Engineer: The target is a DUF4354 family protein from Entomomonas, possibly one domain of it: MKKIIVSGLGLLLATSVYAASPYDTVMVRSSQGELSAVSVANKAFYVKSFNVELINIGPKPVDLSKVCFKAYDDKGKEFKVDTIDEVFTTGILKAQGHIKSFIEFASEDDAVYNTQIVKLATDCD

The starting antibody Fv is: VH: QVQLTESGPGLVAPSQSLSITCTVSGFFRFPHRDHWVRQPPGKGLEWLVVIWSGGTTRYNSALKSRLSISKDNSKSQVFLKMNSLQTDDTAMYYCARGMSLLYWGQGTTLTVSS VL: DIELTQSPATLSVTPGDSVSLSCRASQSVDQFFHWYQQKSHESPRLLIKYATKSVSGIPSRFSGSGSGTDFTLSINSVETEDFGMYFCQQDDGSEYTFGGGTKLEIK

The two are predicted to dock like this:
Amino acid sequence: MKKIIVSGLGLLLATSVYAASPYDTVMVRSSQGELSAVSVANKAFYVKSFNVELINIGPKPVDLSKVCFKAYDDKGKEFKVDTIDEVFTTGILKAQGHIKSFIEFASEDDAVYNTQIVKLATDCD
Amino acid sequence: QVQLTESGPGLVAPSQSLSITCTVSGFFRFPHRDHWVRQPPGKGLEWLVVIWSGGTTRYNSALKSRLSISKDNSKSQVFLKMNSLQTDDTAMYYCARGMSLLYWGQGTTLTVSS
Amino acid sequence: DIELTQSPATLSVTPGDSVSLSCRASQSVDQFFHWYQQKSHESPRLLIKYATKSVSGIPSRFSGSGSGTDFTLSINSVETEDFGMYFCQQDDGSEYTFGGGTKLEIK
Repeated sequence: MKKIIVSGLGLLLATSVYAASPYDTVMVRSSQGELSAVSVANKAFYVKSFNVELINIGPKPVDLSKVCFKAYDDKGKEFKVDTIDEVFTTGILKAQGHIKSFIEFASEDDAVYNTQIVKLATDCD
Repeated sequence: QVQLTESGPGLVAPSQSLSITCTVSGFFRFPHRDHWVRQPPGKGLEWLVVIWSGGTTRYNSALKSRLSISKDNSKSQVFLKMNSLQTDDTAMYYCARGMSLLYWGQGTTLTVSS
Repeated sequence: DIELTQSPATLSVTPGDSVSLSCRASQSVDQFFHWYQQKSHESPRLLIKYATKSVSGIPSRFSGSGSGTDFTLSINSVETEDFGMYFCQQDDGSEYTFGGGTKLEIK
């Protein structure tokens, strides 16, 4: 059942507006990859790689320049992307299309090694 | 902290080319994107171009034929070139970083005048 | 191209007033929409990101609302340091477009 979006000054409290975002139609599949460490300017960073596939199950193309990726451990702690194939940040994911490549996450200690899942987000820093 | 600093020629004659540089200091290891934005005196902001850390670019379509952006990651520098300058290209030129533009330089003034 | 129309062009207020600044997009930009402040002789400063999200270091009196085509920046109890220009911006993936700005000035 579709709800009609009503713009203007608020009427009754029922959340009556719903349209799925095109970004909600992108499935993310991830599998854990290599653990490594790098030294940059005398500082160590711990790195975990993921193999990531994006699958657009929706009817419209999705502009990946508007999304970002986050990795999470089993307690919900969020980790920031370190290295990413730019197809994931500059590409257009066609309707019914898919893209598969790597994303690496890092932390200043080895906490990133505990990450298990990669998610797509649209509220990026 | 991330800091951006623009440098440029200040004054340029009409029909010549602009070359300005944004130098980024501070933390810059992560994927990023950098923008050029200009502001004519007393007027609003006009976005010009963006470049991703890996070199992908997108341009303001109205100015695309006159603009080019490039970068040197080893020097943490981003370069803007604009050809065929006219007096209405007179503006403050800013570089900025982010998906939302969180970091801004102080700007460099370009005056196009004979 | 998506156009952003800001209104009013100028808003004259007394410190302590609460105000709302409007920005309308010619097409939906979902939540890919940001607000900036620019004081005299300064660079723009990000105030609100993704239409409604707070930015670290920005006073809580600033808030954003809206999605799609109609966006509002609210300032609860304007302070003297708030006077200046306010710009909206959208990211449709191809270009980044700014609105024409609203000048907030002392009455």

Where do they meet?

Analyst: The heavy chain covers strand residues F45, D82 and I84 and helical residues S65, E86, T89 and T90. The light chain faces the target's tail, T122 to D125, and both chains reach K66. Antibody residues carry H: or L:, target residues have no prefix, and numbering is sequential along each chain. All structures and binding effects here are computed, not measured.

Engineer: What does H:F27R/L:S94D do?

Analyst: H:F27 only grazes F45, as L:S94 does D63. The mutant is predicted to bind far more weakly and is dropped. It has no reliable pose, and those faint contacts do not explain the loss.

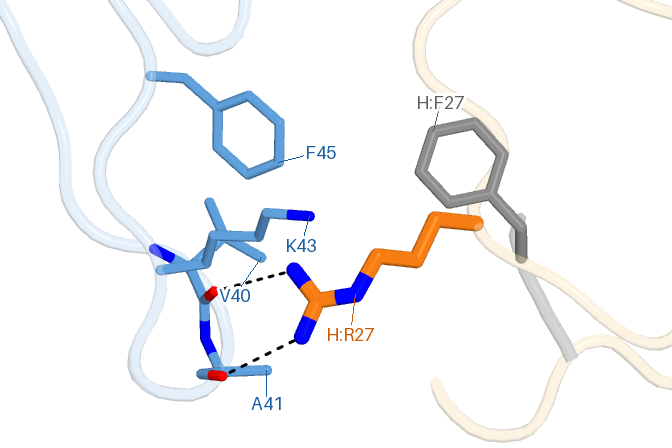
H:F27R near V40, A41, K43 and F45, with the old side chain gray, the new one orange and target residues blue. Dashes in these pictures mark polar contacts in a single prediction; a bond that most other predictions lack is treated as absent in the text.

Engineer: And H:W52F?

Analyst: H:W52, in CDR-H2, rests against S65 and T90 and hydrogen-bonds to the T89 backbone. Predicted affinity hardly changes, so tryptophan stays. Phenylalanine keeps the packing without the bond, suggesting that bond is dispensable. Elsewhere, H:R58 loses its salt bridge to D63, while H:R29 and L:K53 gain packing.

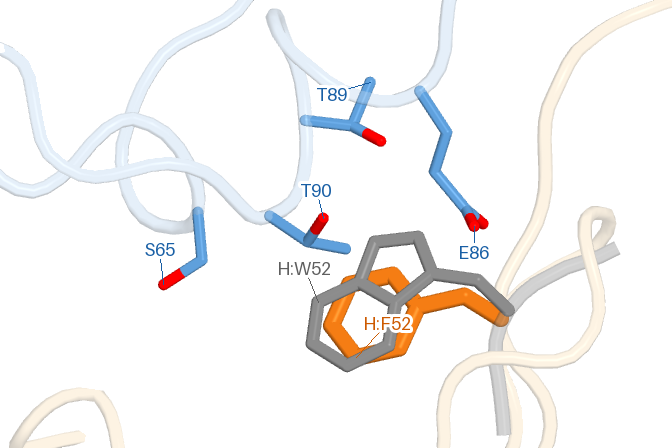
H:W52F beside S65, E86, T89 and T90.

Engineer: What about L:D92W?

Analyst: L:D92, in CDR-L3, hydrogen-bonds to K66 through its backbone. The mutation is expected to enhance affinity, giving the best design so far. Tryptophan packs against P22, while the L:G93 backbone takes up the bond to K66. The added nonpolar contact probably helps, even though H:R58 now lies near the similarly charged K66.

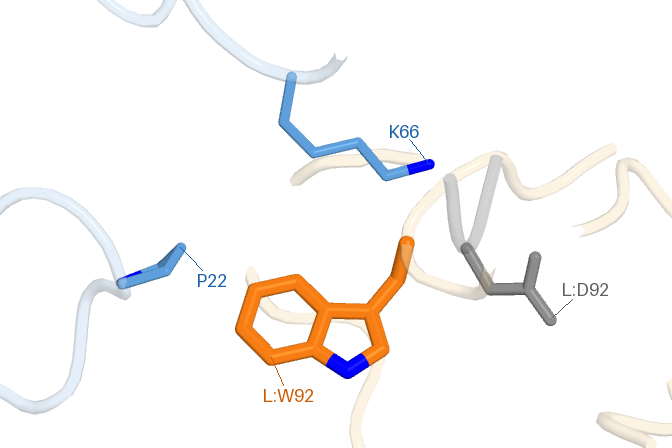
L:D92W with P22 and K66.

Engineer: How does L:Y50R fare on that background?

Analyst: L:Y50, in CDR-L2, lies against D123 and C124. The mutant performs about equally in silico and is not kept. Arginine contacts T122 and D123 and hydrogen-bonds to the side chain and backbone of T122. L:K49 gains a salt bridge to D123, but H:W52 lets go of T89, so gains and losses may cancel.

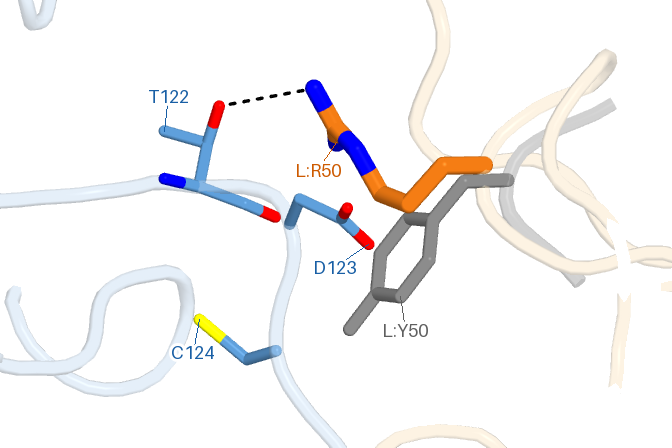
L:Y50R beside T122, D123 and C124.

Engineer: And H:T56N?

Analyst: H:T56, in CDR-H2, hydrogen-bonds to E86 and touches T90. Expected affinity is about the same, and threonine stays. Asparagine reproduces both contacts, so either small polar side chain seems adequate.

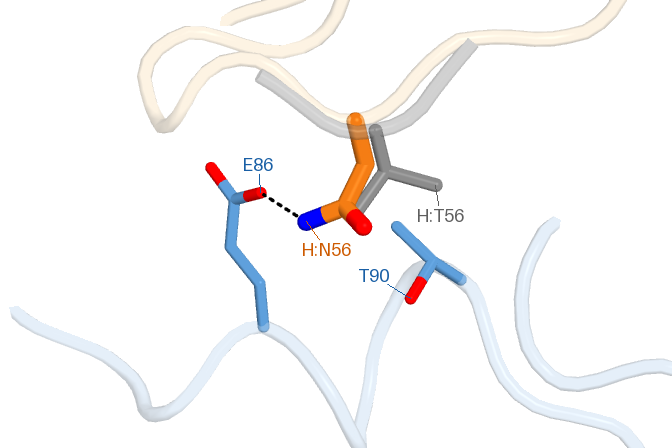
H:T56N with E86 and T90.

Engineer: What happens with L:Y50K?

Analyst: This again replaces the ring lying against D123 and C124. Predicted binding is essentially unchanged, so tyrosine remains. Lysine leans on T122 and hydrogen-bonds to its backbone. Like arginine, it forms no salt bridge with the acidic tail, which may be why the charge adds little.

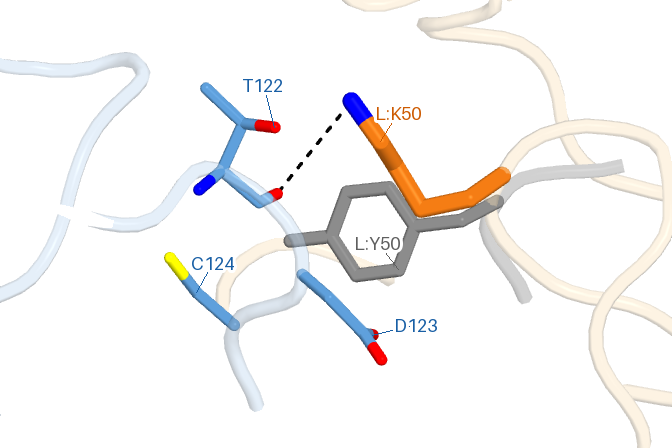
L:Y50K near T122, D123 and C124.

Engineer: What about H:T56V/L:F32W/L:W92L?

Analyst: H:T56 bonds to E86 and touches T90, L:F32 in CDR-L1 meets K66 and T122, and L:W92 covers P22. The combination underperforms badly in silico and is discarded. Valine keeps the packing but cannot hydrogen-bond to E86 through its side chain. L:W32 retains the old partners, L:L92 loses P22 and merely brushes K66, and H:W52 loses T89. Any of these losses could contribute.

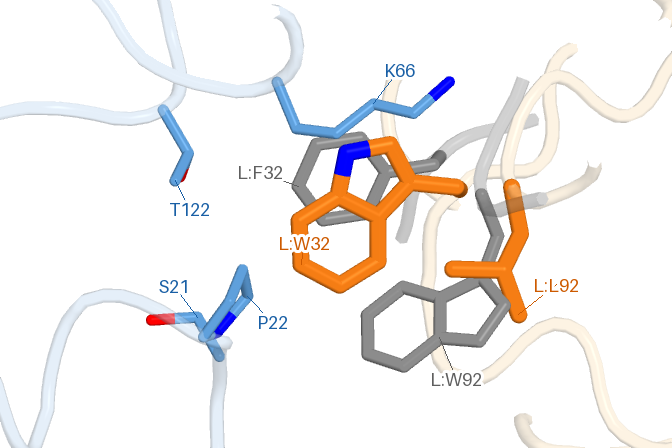
L:F32W/L:W92L with S21, P22, K66 and T122.

Engineer: And H:P31Y/H:M99K?

Analyst: H:P31, in CDR-H1, sits against V81, D82 and I84, and H:M99, in CDR-H3, against K66 and C124. This mutant is predicted to bind more tightly, and both mutations join L:D92W in the best design so far. Tyrosine spans V81, I84, E86 and T89, hydrogen-bonding to E86 and T89 and pairing backbones with V81, while H:W52 gives up T89. Lysine preserves methionine's packing and adds a backbone-to-backbone bond with D125. Tyrosine's reach from strand to helix plausibly helps, though the mutations' effects are not separated here.

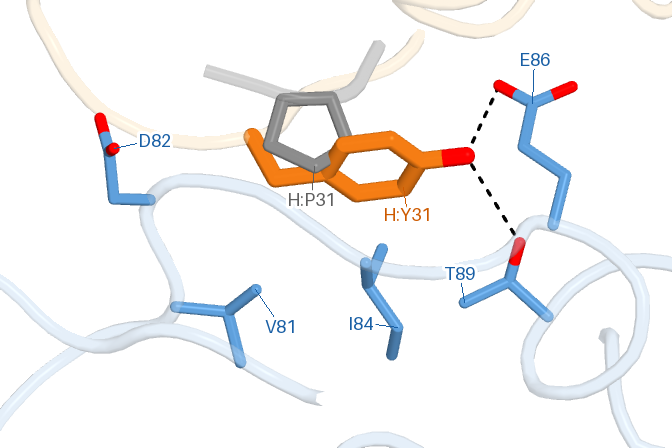
H:P31Y among V81, D82, I84, E86 and T89.

Engineer: How does H:Y31A/H:W52Y/H:R58K compare?

Analyst: H:Y31 holds the patch from V81 to T89, and H:W52 touches S65 and T90. H:R58, in CDR-H2, forms a salt bridge with D63 and hydrogen-bonds to S65 and the T90 backbone. The set is expected to reduce affinity sharply and is rejected. H:Y52 packs against T89 and T90, but alanine and lysine scarcely reach the target. Alanine is probably too short, and lysine's charge alone may not replace arginine's branched hydrogen-bonding group.

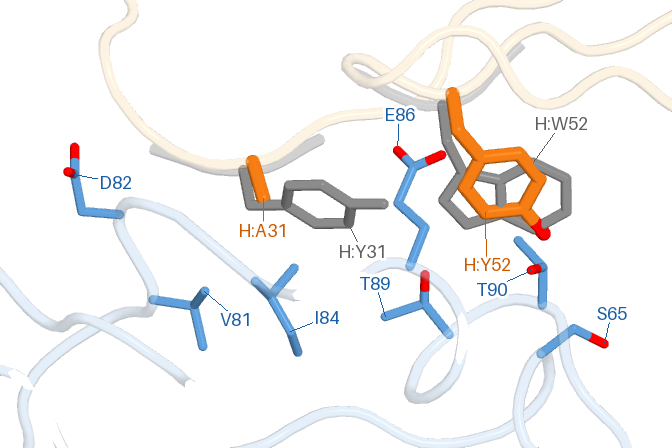
H:Y31A/H:W52Y with S65, V81, I84, E86, T89 and T90.

Engineer: And H:Y31F/H:G55T/H:R58Y?

Analyst: H:Y31 and H:R58 have the contacts just described, and H:G55 skims E86. Much weaker binding is predicted, so none is kept. No dependable pose emerges. Removing the H:Y31 hydroxyl and the H:R58 charge could break their polar contacts, and replacing glycine might strain the loop, but the cause is unresolved.

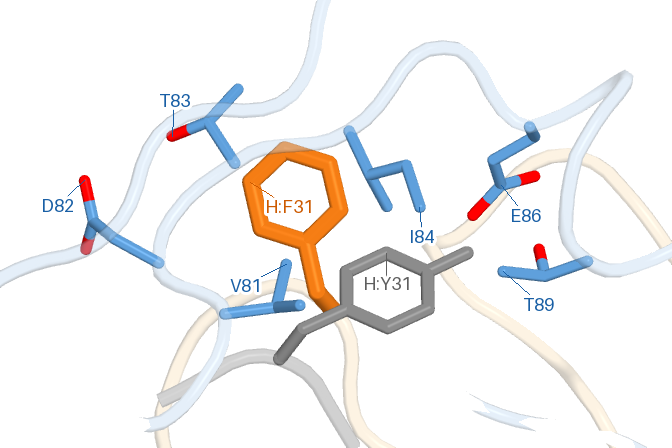
H:Y31F laid onto the earlier design's pose, near V81, I84, E86 and T89.

Engineer: What does H:L102K/L:Y50L/L:W92Y do?

Analyst: H:L102, in CDR-H3, has no lasting target contact. L:Y50 now touches T122 and D123 and bonds to the backbones of T122 and C124. L:W92 covers P22 and bonds to K66 through its own backbone. The mutant outperforms in silico and becomes the best design so far. H:K102 also lacks a lasting contact, L:L50 touches only D123, and L:Y92 keeps the backbone bond while packing against K66 instead of P22. An aromatic ring can suit lysine's long, positive side chain, but the contacts do not clearly explain the gain.

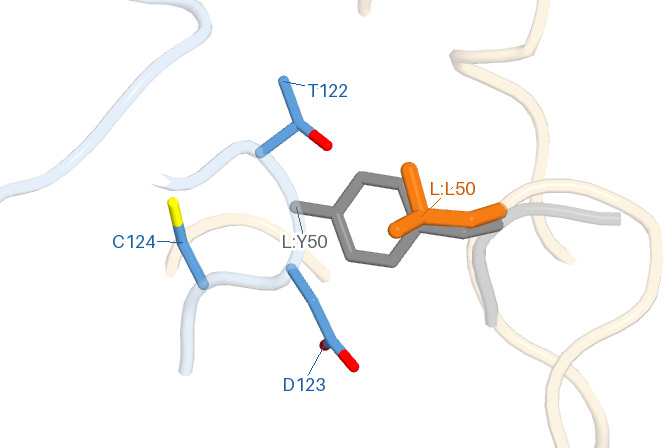
L:Y50L beside T122, D123 and C124.

Engineer: What about H:R29T/H:Y31F/H:R58L?

Analyst: H:R29, in CDR-H1, lies against F45 and forms a salt bridge with D82. H:Y31 still bonds to V81, E86 and T89, and H:R58 to D63, S65 and T90. These mutations are expected to reduce affinity greatly and are dropped. The pose is too uncertain to read. All of them remove groups that pair with target carboxylates, a plausible shared cause.

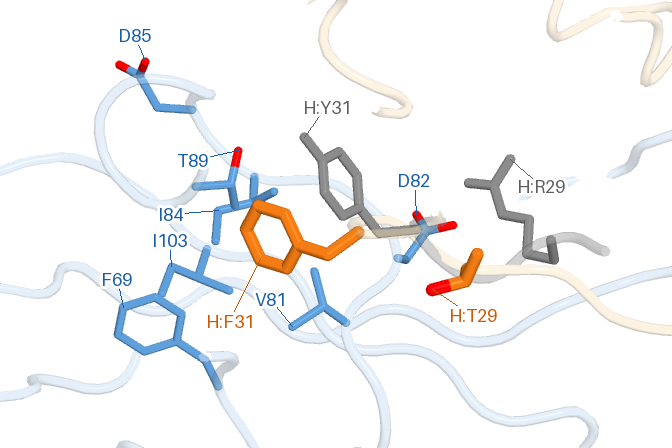
H:R29T/H:Y31F laid onto the earlier design's pose, near V81, D82, I84, D85 and T89.

Engineer: And H:K99I/L:Y92L?

Analyst: H:K99 contacts K66 and C124 and pairs backbones with D125, while L:Y92 packs against and bonds to K66. The pair is predicted to bind more weakly and is not adopted. Both backbone bonds survive, but neither new side chain packs against K66. H:Y31 also loses its bond to T89, and H:T56 its backbone bond to E86. These losses apparently outweigh gains such as a salt bridge from H:K102 to D125.

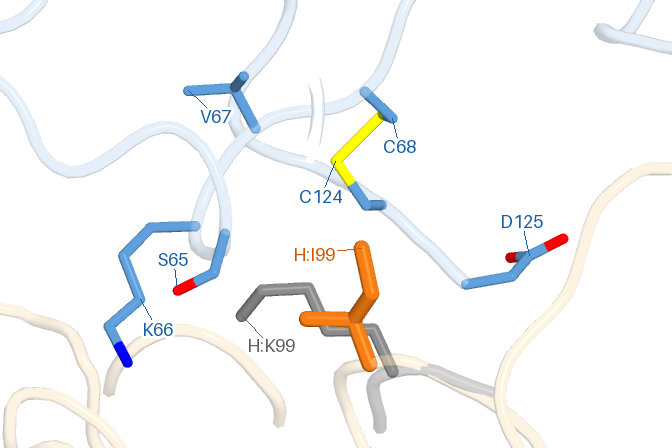
H:K99I with S65, K66, V67, C68, C124 and D125.

Engineer: How does H:Y31V fare?

Analyst: The tyrosine covers V81, I84, E86 and T89, with its hydroxyl bonding to the latter two. Valine underperforms in silico, so tyrosine stays. The mutant keeps the V81 packing and backbone bond but no longer reaches I84, E86 or T89. As a lone mutation, it supports the inference that tyrosine's reach matters, without separating ring from hydroxyl.

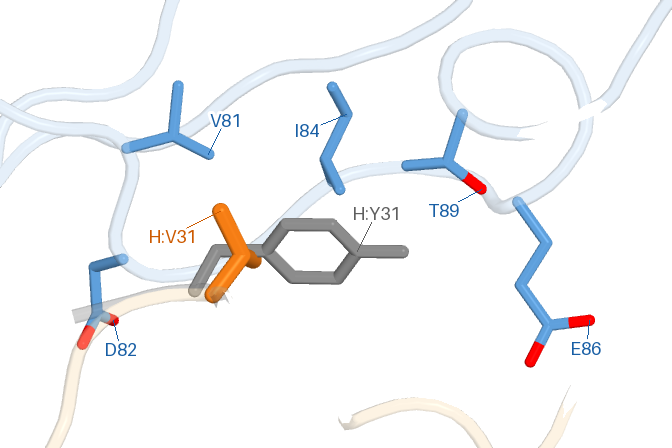
H:Y31V among V81, D82, I84, E86 and T89.

Engineer: Which design is best overall?

Analyst: The one carrying H:P31Y/H:M99K/H:L102K/L:Y50L/L:D92Y. It is predicted to bind far more tightly than the start, with a confidently modelled interface. Its sequence is: VH: QVQLTESGPGLVAPSQSLSITCTVSGFFRFYHRDHWVRQPPGKGLEWLVVIWSGGTTRYNSALKSRLSISKDNSKSQVFLKMNSLQTDDTAMYYCARGKSLKYWGQGTTLTVSS VL: DIELTQSPATLSVTPGDSVSLSCRASQSVDQFFHWYQQKSHESPRLLIKLATKSVSGIPSRFSGSGSGTDFTLSINSVETEDFGMYFCQQDYGSEYTFGGGTKLEIK

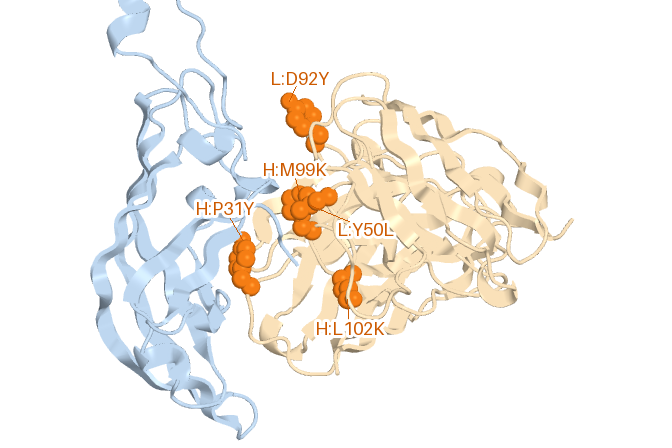
The whole final complex, with the target pale blue, the binder pale orange and side chains that differ from the start as orange spheres.

Engineer: So what does this target want from a binder?

Analyst: The predictions favor tyrosine at H:31, packing from V81 to T89 and hydrogen-bonding to E86 and T89. They also favor an aromatic residue at L:92, against P22 or K66, with L:F32 and a long, unbranched side chain at H:99 packing around K66. Arginines at H:29 and H:58 pair with D82 and D63 and appear worth keeping, though that evidence comes from combined mutations.

There is more freedom elsewhere: H:52 accepts tryptophan or phenylalanine against T90, H:56 accepts threonine or asparagine beside E86, and L:50 tolerates varied side chains, with no predicted benefit from positive charge.

The clearest thing to avoid is a small residue at H:31. Less certainly, the predictions disfavor leucine at L:92, stripping polar partners from D63, D82 and E86, and introducing the charges of H:F27R/L:S94D together.